The starting design was an antibody Fv that sat across a largely helical face of its target, the sterile alpha motif domain-containing protein 12-like from Clupeocephala, possibly represented here by a single domain. All structures and outcomes below were computed rather than measured, so real binding may differ.

Target sequence: MSLPKRVSLWTMEDVFDWVKEKHPYQKSVLQLAIVKHDISGPPLLMMGEHQLERMGVKGEHLQDILLDILRLRVQEKLENINIFSGEGFYSLLLKR

Starting design: VH: EVQLVESGGGLVQPGRSLRLSCTASGFTLSGEFMSWVRQAPGKGLEWVAEIIKNKNLYHTEYAESVKGRFTISRDDSKSIVYLQMNSLRTEDTALYYCTRDDDDEDDEGRLVYLGMGVWGKGTTVTVSS VL: DIQMTQSPSSVSASVGDRVTITCRASQSIGDDLNWYQQKPGKAPKLLIYAASSLLSGVPSRFSGSGSGTDFTLTISSLQPEDFASYFCQQSYGDPKTFGGGTKVEME

The two are predicted to dock like this:
């Protein structure tokens, strides 16, 4: 059993694999954009509607991709909470 | 001038291997989507394989008809894309083209995919007994 | 795989004729469709991208239209250099499939 790789640690290749899995019918455009703009995990998490439009994502696909990016942000935030609930809680107890 | 020149085609028997080369000039291979597309005599076009590589990425894709038998690779220092074709079959007989994907920006600065804008002249592979 | 059905398979036409070629996708591909021209003994040449946008240097007699599943390439007034085979290709999904081609030949 292995732990899922944190989205903030995703390489460009990880982003490629994610597109292949989640958006196979937009693969050519998304993969081209990922290469042209050096999109790894951190930039992917920061993308909004305007950034996706400038990268050539068309209106009918835009909301689907935004929703999936939002899901990645929620996943990443929950992982931060899980990690910090152990260490963060302990650090707060030690601080005065 | 942007140019692609294929070589390495020939007549081979079924079950044998052949390696095609595509020499690129006028641009840098790093970061470009390169493909092999084949055309059987008197037939249409069939995409075969794709490669994209830069310092942060290495990715290949294959048509189902060639998966496990063909390997696309490249040597950026020599500006060559290769297609290693193993276990050749008569149905692999075709003119093999090397291609590069092109893109542009529209009037609003948005990325636009154009298609396969650069093609070589092709190299002929004949698989026959 | 997304299947691209191109029709007709061939058309006989004269210089000056209006020629229409159609391409149908097995599912919606938006406007992710390209058109190529291939003259005998030559490599394909990209003409139209995004269903309707002409590449620089392509004569204005060529036009593309359509979105979703049904697409059309039109040559408004056929010229002698336009006798060739024409292929559509979808770039919406992998693999990027081509239509079967349409040969435009002299009547």
């Amino acid at each position: 059993m292995s732990l899922p790789k944190r989205v903030s640690l995703w390489t460009m290749e990880d982003v490629f694999d994610w597109v292949k899995e989640k958006h196979p019918y937009q693969k050519s455009v998304l993969q081209l954009a990922i290469v042209k703009h050096d999109i790894s995990g951190p930039p992917l998490l920061m993308m909004g509607e305007h950034q996706l439009e400038r990268m050539g994502v068309k209106g009918e696909h835009l909301q689907d991709i935004l929703l999936d990016i939002l899901r990645l942000r929620v996943q990443e935030k929950l992982e931060n909470i899980n990690i910090f609930s152990g260490e963060g809680f302990y650090s707060l107890l030690l601080k005065r | 001038e942007v140019q692609l020149v294929e070589s390495g085609g020939g007549l081979v028997q079924p079950g044998r291997s052949l390696r095609l080369s595509c020499t690129a000039s006028g641009f840098t291979l790093s970061g470009e989507f390169m493909s092999w597309v084949r055309q059987a005599p008197g037939k249409g076009l069939e995409w075969v394989a794709e490669i994209i590589k830069n310092k942060n990425l290495y990715h290949t894709e294959y048509a189902e008809s060639v998966k496990g038998r063909f390997t696309i690779s490249r040597d950026d220092s020599k500006s060559i894309v290769y297609l290693q074709m193993n276990s050749l079959r008569t149905e692999d007989t075709a003119l093999y083209y090397c291609t590069r994907d092109d893109d542009d920006e529209d009037d609003e600065g948005r990325l636009v995919y154009l298609g396969m804008g650069v093609w070589g002249k092709g190299t002929t592979v004949t698989v026959s007994s | 795989d997304i299947q691209m059905t191109q029709s007709p398979s061939s058309v006989s036409a004269s210089v000056g004729d209006r020629v229409t070629i159609t391409c149908r996708a097995s599912q919606s591909i938006g406007d992710d469709l390209n058109w190529y021209q291939q003259k005998p003994g030559k490599a394909p040449k990209l003409l139209i991208y995004a269903a309707s946008s002409l590449l620089s240097g392509v004569p204005s007699r060529f036009s593309g239209s359509g979105s979703g599943t049904d697409f059309t390439l039109t040559i408004s007034s056929l010229q002698p250099e336009d006798f060739a085979s024409y292929f559509c290709q979808q770039s919406y999904g992998d693999p990027k499939t081509f239509g079967g081609g349409t040969k435009v030949e002299m009547e």

Residues are numbered sequentially along each chain. Binder residues always carry the label heavy or light, and all others belong to the target.

The heavy chain covered the hydrophobic part of the site. Heavy F33 and the CDR-H2 residues heavy I52, heavy L57 and heavy H59 surrounded target F16. In CDR-H3, heavy L111 lay among target L32, A33, K36 and M55, with heavy Y113 also against L32. The light chain met the stretch from target Y25 to S28. Salt bridges joined heavy E61 to target K20 and K27, heavy D103 to K36, light D94 to K27, and light D31 and light D32 to K58.

Round 1 combined heavy I52M, heavy H59K and light D32W, and gave a far poorer predicted binder than the start. The mutations altered the cover over target F16 and V35, put a positive charge where histidine had met F16, and removed an acidic partner of K58. The complex could not be placed reliably, leaving no new contacts to show which change mattered.

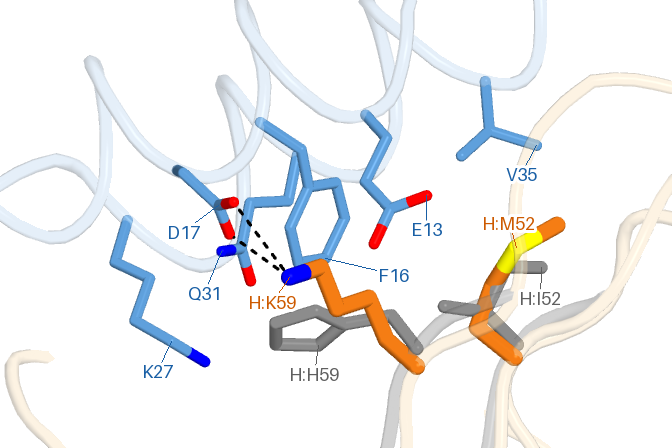
Heavy H59K and heavy I52M near target F16, K27 and V35, with old side chains in gray, new ones in orange and target residues in blue. Dashes in these pictures mark polar contacts in a single prediction; the text goes by what most predictions agree on, which may be fewer bonds.

With heavy R110P and light Q27Y in round 2, predicted binding was about unchanged. The proline kept the arginine's contact with target R54 but lost E53, and the tyrosine only grazed Y25. New hydrogen bonds from CDR-H3 to target H37 and R54 may have offset the loss of one between light Y92 and Q26. The starting design remained the current lead.

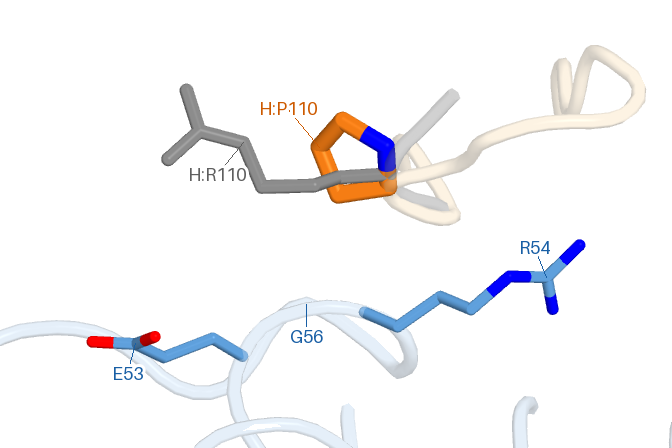
Heavy R110P beside target E53, R54 and G56.

Round 3 tried heavy L57F and light Y92V, which left the modelled interaction about as strong as before. Phenylalanine still covered target M12, E13 and F16 and also reached V35, suggesting room for a larger hydrophobic group. Valine stayed against Y25, lost H61 and moved its backbone hydrogen bonding from Q26 to S28. Neither mutation was kept.

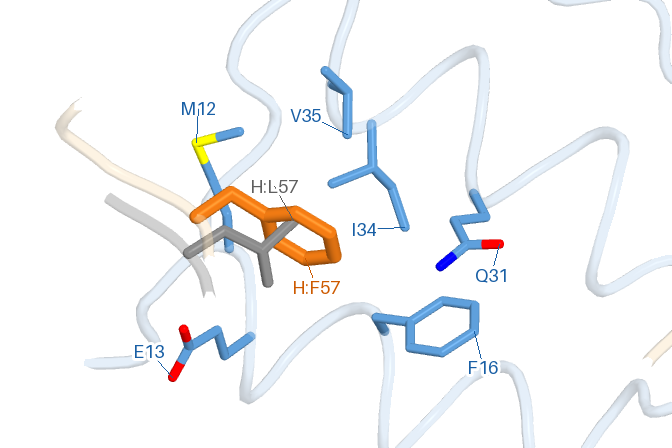
Heavy L57F with target M12, E13, F16 and V35.

Light K96R, alone in round 4, made a better predicted binder and entered the current lead. The lysine had only brushed target S28, whereas the arginine lay against K27. Target K27 switched its salt bridge from heavy E61 to heavy E50 and gained a backbone hydrogen bond with light Y92, while heavy Y113 reached S28. Since arginine and lysine are both positive, the benefit probably came from this local rearrangement rather than from direct attraction.

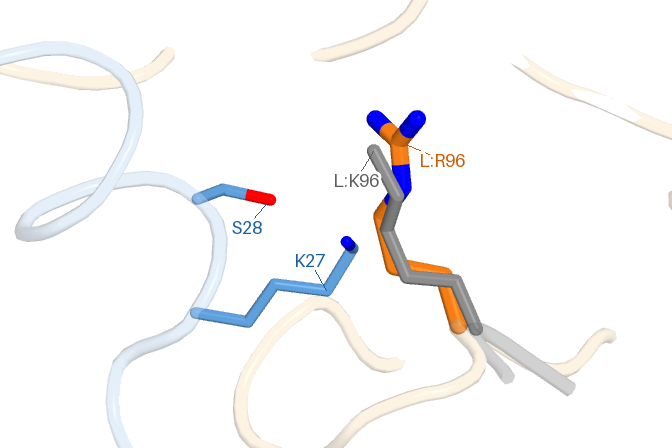
Light K96R next to target K27 and S28.

Round 5 paired heavy F33L with light S91T, and the design was predicted to bind worse. The phenylalanine had spanned target F16, Q31 and L32, but leucine reached only L32. Threonine lost the serine's backbone hydrogen bond to target S28, and heavy Y113 also left that residue. Thinner contact in the middle of the site may explain the decline, and the pair was dropped.

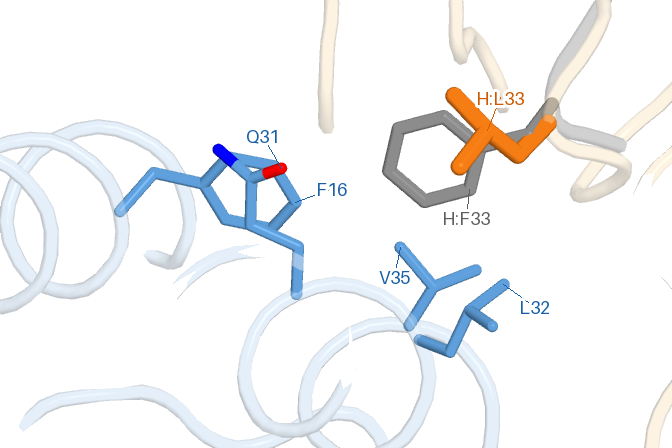
Heavy F33L facing target F16, Q31, L32 and V35.

After heavy L57K, light D31L and light Y92H in round 6, the design was much less likely to bind, by the model. No dependable pose emerged, so only the old contacts offer clues. A charge had replaced the leucine over target M12 and F16, a hydrocarbon had replaced an acid paired with K58, and a smaller ring had replaced the tyrosine against Y25, Q26 and H61. The first two look like chemical mismatches, though neither was tested alone.

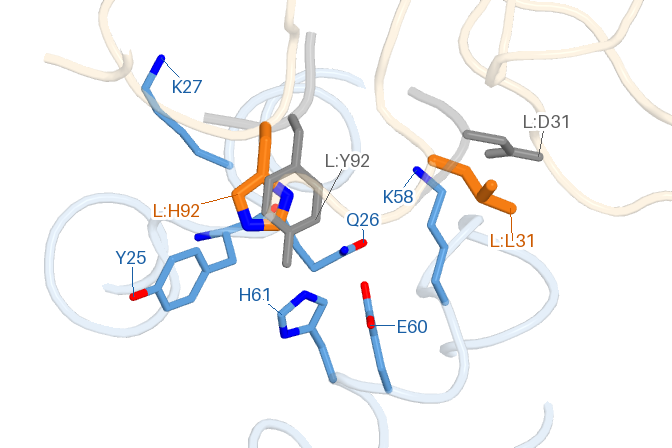
Light Y92H and light D31L near target Y25, Q26, K58 and H61.

Round 7 brought heavy F33Y, light Y92R and light D94Y, and the modelled interaction got far weaker. This complex also had no trustworthy arrangement. Light D94 had formed salt bridges with target K20 and K27, which tyrosine cannot do. A new hydroxyl near F16 and L32, or a new positive charge near K27, could have added to the cost.

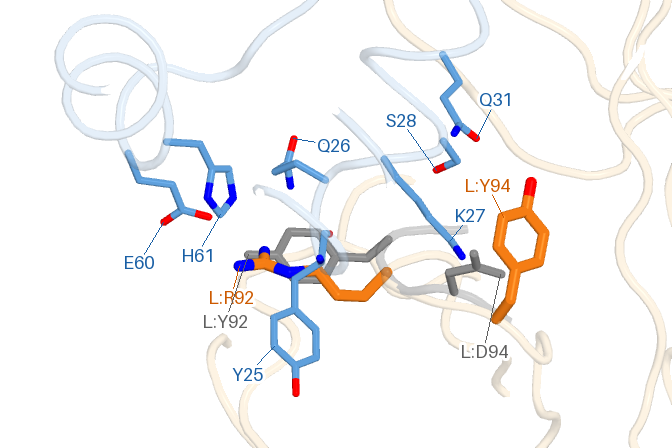
Light Y92R and light D94Y around target Y25, Q26, K27 and S28.

In round 8, light D32N, light S91T and light Y92V produced a design predicted to bind better, and all three were carried forward. Asparagine traded the salt bridge with target K58 for a hydrogen bond to the backbone of Y25, leaving light D31 to pair with the lysine. Valine gave up Q26 and H61 and settled against P24 and Y25, while threonine hydrogen-bonded to S28. Heavy L111 and heavy Y113 both gained contact with target V29.

Light S91T and light Y92V had each appeared earlier in combinations that brought no gain. The difference could lie in light D32N or in how the three fitted the target's loop together.

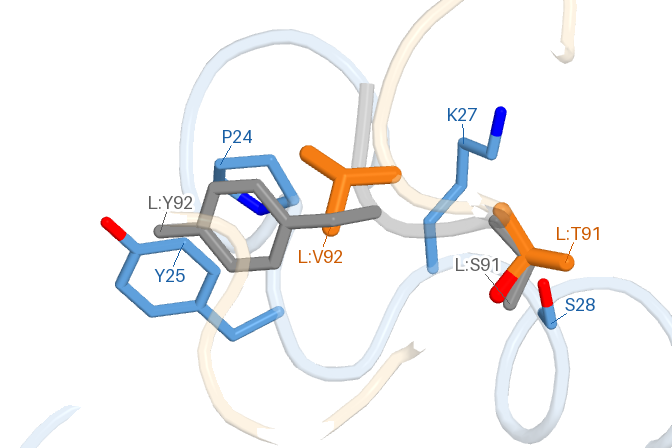
Light Y92V and light S91T by target P24, Y25, K27 and S28, with the old binder laid onto the new pose.

Heavy G109E and light D94Y, in round 9, yielded a much poorer predicted binder. Glutamate made a salt bridge and a backbone hydrogen bond to target R54, which glycine had hardly reached. Tyrosine rested on K27, but the aspartate's salt bridges to K20 and K27 were gone, as was the hydrogen bond from light V92 to K27. Both designs containing light D94Y had now fallen sharply, which suggests that the acid mattered, although it was never changed alone.

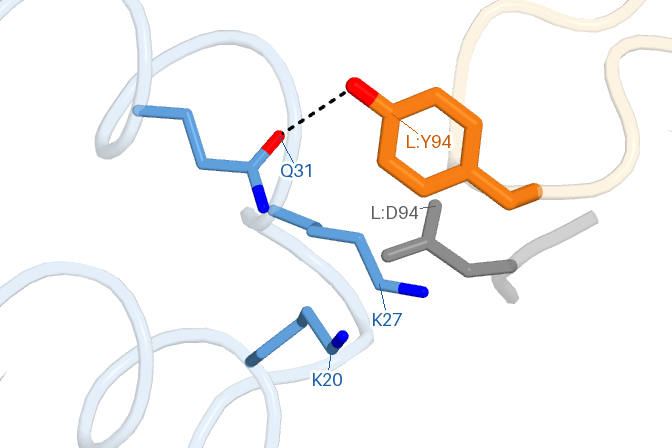
Light D94Y with target K20, K27 and Q31.

Round 10 introduced heavy F33L and heavy D103I; the modelled interaction got stronger, and both joined the current lead. Isoleucine kept the contact with target L32 and gave up the salt bridge to K36. Leucine only skimmed L32, where phenylalanine had also touched F16, Q31 and V35. Heavy Y113 moved onto L32 as heavy L111 left it.

A nonpolar neighbor may suit target L32 better than a carboxylate, which is costly to shield from water. Still, the contacts do not readily explain the gain, and heavy F33L had been part of a decline in round 5, so neither mutation can take the credit alone.

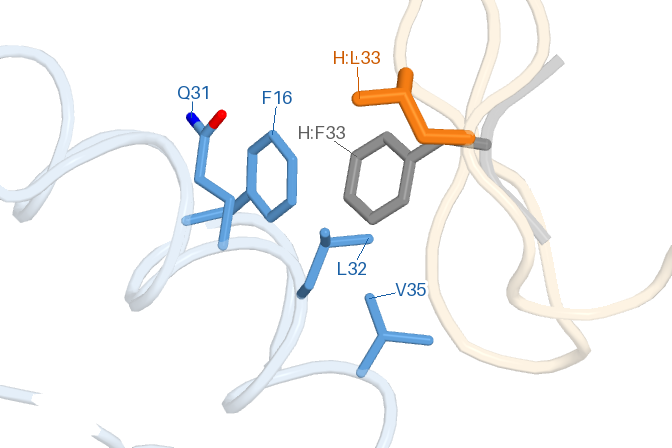
Heavy F33L shown against target F16, Q31, L32 and V35.

Round 11 tested heavy L57G, heavy Y58M and light D31T, which made binding less likely, by the model. Glycine removed the side chain that had covered target M12, E13 and F16, and methionine, like the tyrosine before it, stayed at the margin. Threonine reduced the salt bridge with K58 to a hydrogen bond. New contacts from heavy N54 to target M12 and V35 apparently did not make up the difference.

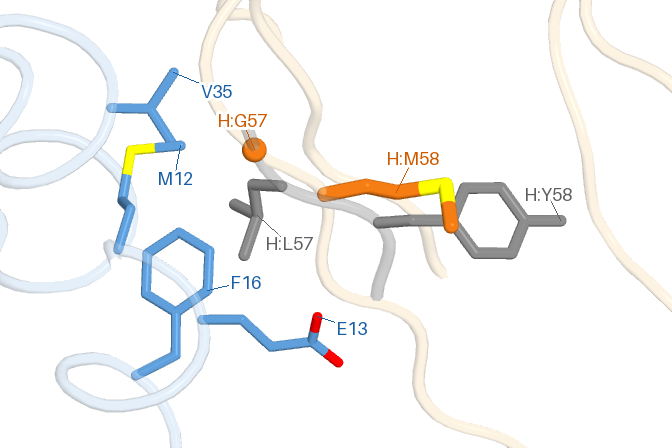
Heavy L57G and heavy Y58M near target M12, E13 and F16.

Heavy L33F, light V92Y and light R96K restored three starting residues in round 12, and the result was predicted to bind far worse. Phenylalanine regained target F16. Tyrosine held P24 and Y25 but lacked the valine's backbone hydrogen bond to K27, and lysine put its positive charge close to K27, where arginine had no longer made any lasting contact. Poorer accommodation of target K27 is a plausible cause, in keeping with the preference for arginine in round 4.

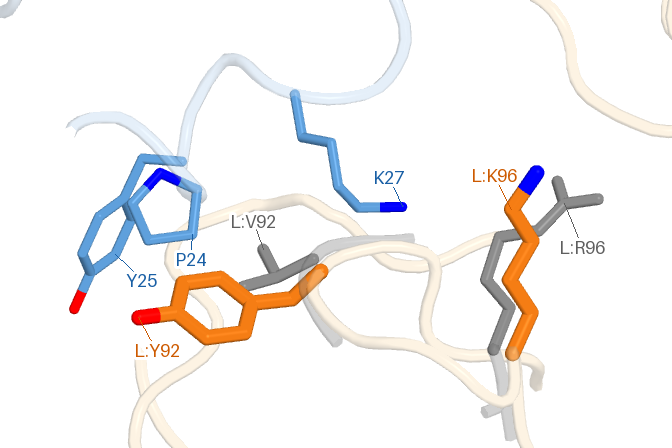
Light V92Y and light R96K beside target P24, Y25 and K27.

In round 13, heavy Y113W with light T91N greatly weakened the modelled interaction. Tryptophan stayed on target S28 and L32 but lost the tyrosine's contact with V29. Asparagine failed to keep the hydrogen bond to target S28, and the bond from light S28 to target Y25 also disappeared. The new side chains may have fitted poorly where the heavy and light chains converge on the target.

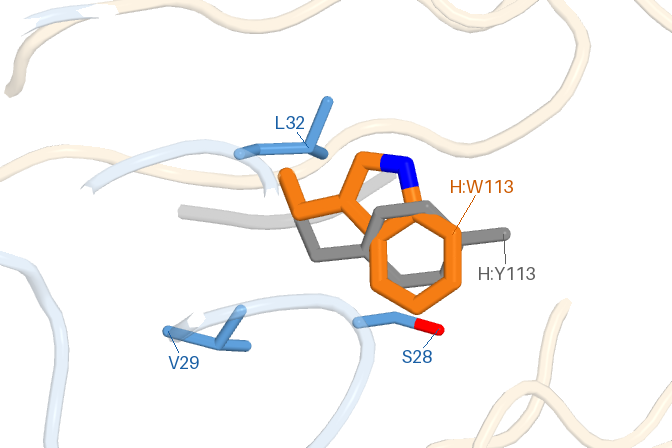
Heavy Y113W over target S28, V29 and L32.

Round 14 combined heavy Y58G, heavy H59Q and heavy L111K into a far poorer predicted binder. The leucine had nestled among target A33, K36 and M55, with a backbone hydrogen bond to R54. Lysine retained only M55, as might be expected of a positive group in a largely nonpolar niche bordered by K36 and R54. Glutamine kept the contact with F16 and glycine remained peripheral, but heavy I52 and heavy L57 both came off F16, so the damage may have involved both loops.

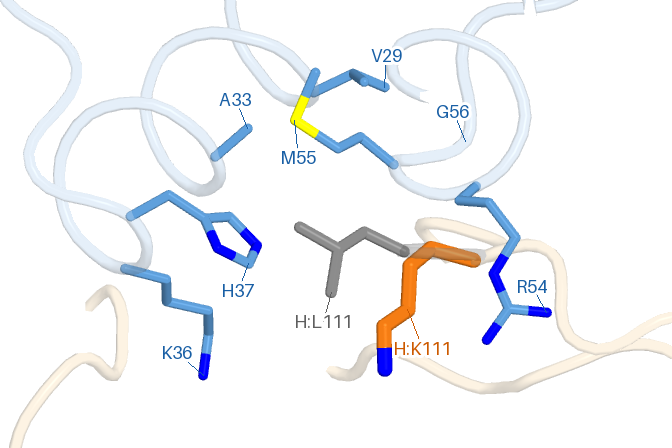
Heavy L111K among target A33, K36, R54 and M55.

With heavy I103Y and heavy R110Y in round 15, the design was much less likely to bind, by the model. Heavy Y103 still touched target L32, heavy Y110 added R54 to the existing contact with E53, and heavy L111 regained L32. These contacts do not account for the drop. The bulk of the rings or the loss of a positive charge near E53 may have contributed, although proline had replaced that arginine without evident cost in round 2.

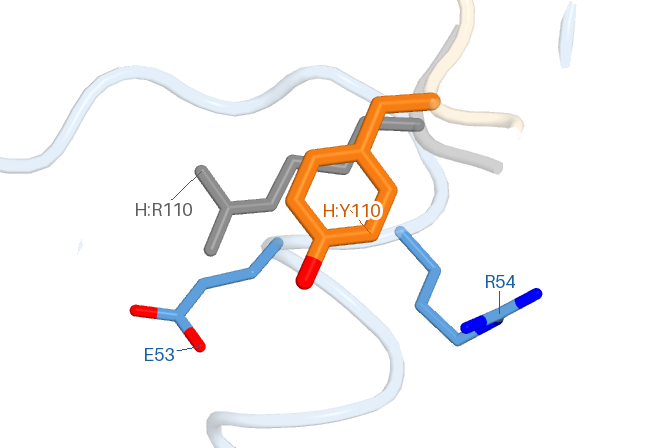
Heavy R110Y alongside target E53 and R54.

Round 16, with heavy K53R and heavy Y58D, made no appreciable difference to predicted binding. Neither lysine nor arginine at heavy 53 engaged the target, and aspartate at heavy 58 only brushed E13, as tyrosine had. Both positions seemed to lie outside the working interface, and the current lead stayed as it was.

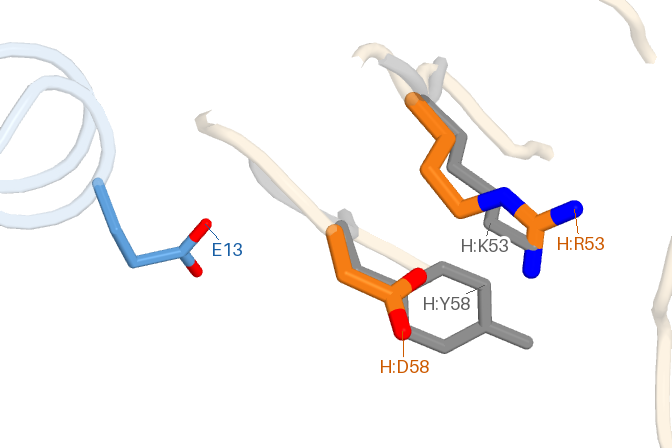
Heavy Y58D and heavy K53R with target E13.

Heavy N54L and heavy R110T followed in round 17, and the design was predicted to bind worse. Leucine moved onto target M12, E13 and F16, where asparagine had been marginal, and heavy K55 gained a salt bridge to D38. However, heavy L57 lost M12 and F16 and heavy N56 lost M12, so the new packing seems to have displaced the old. Threonine also loosened the contact that arginine had made with E53.

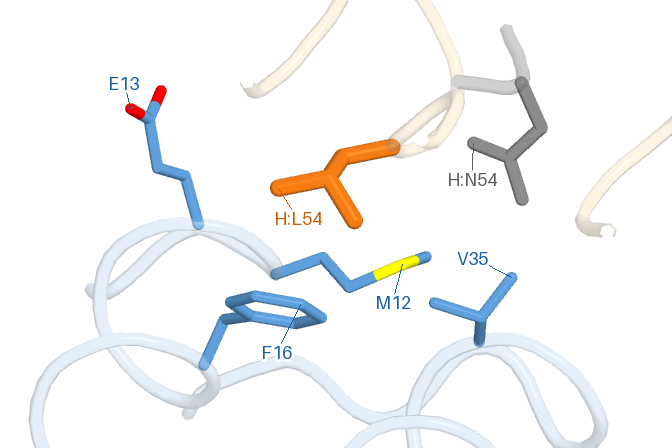
Heavy N54L near target M12, E13, F16 and V35, with the old binder laid onto the new pose.

The best design overall was the one from round 10, a far better predicted binder than the start, with a confidently modelled interface. It carried heavy F33L, heavy D103I, light D32N, light S91T, light Y92V and light K96R.

Final design: VH: EVQLVESGGGLVQPGRSLRLSCTASGFTLSGELMSWVRQAPGKGLEWVAEIIKNKNLYHTEYAESVKGRFTISRDDSKSIVYLQMNSLRTEDTALYYCTRDDIDEDDEGRLVYLGMGVWGKGTTVTVSS VL: DIQMTQSPSSVSASVGDRVTITCRASQSIGDNLNWYQQKPGKAPKLLIYAASSLLSGVPSRFSGSGSGTDFTLTISSLQPEDFASYFCQQTVGDPRTFGGGTKVEME

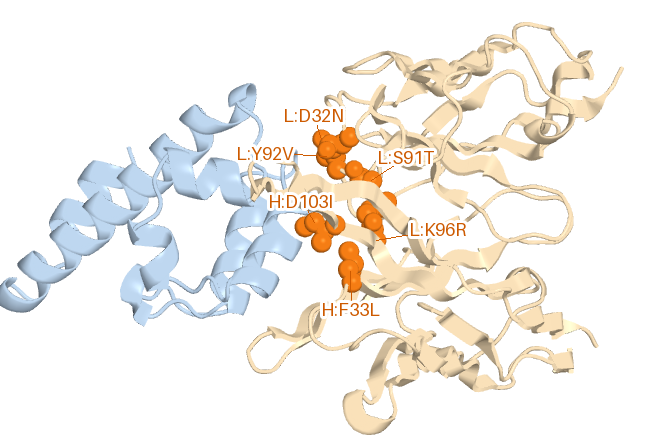
The whole final complex, with the target in pale blue, the binder in pale orange and side chains that differ from the start as orange spheres.

On the heavy chain, the predictions favored hydrophobic cover for the target's helices. Heavy I52, heavy L57 and heavy H59 enclosed target F16, with phenylalanine apparently tolerated at heavy 57. Heavy L111 filled the niche by A33 and M55, heavy Y113 spanned S28, V29 and L32, and isoleucine at heavy 103, together with leucine at heavy 33, suited the surface around L32.

Elsewhere they favored acids facing the target's lysines: heavy E61 and light D94 for K20 and K27, and light D31 for K58. The stretch from target P24 to S28 was best served by compact residues making hydrogen bonds that involve the backbone, namely light N32, light T91 and light V92. Arginine over lysine at light 96 was the only preference isolated by a single mutation.

The cautions all rest on combined mutations. The predictions disfavored lysine at heavy 57 or heavy 111, glycine at heavy 57, loss of the acid at light 31 or light 94, and bulkier aromatic residues at light 32, heavy 103 or heavy 113. They tended to reward designs that kept target F16 covered and K27 well accommodated, and a new salt bridge at the rim did not compensate when that central fit was disturbed.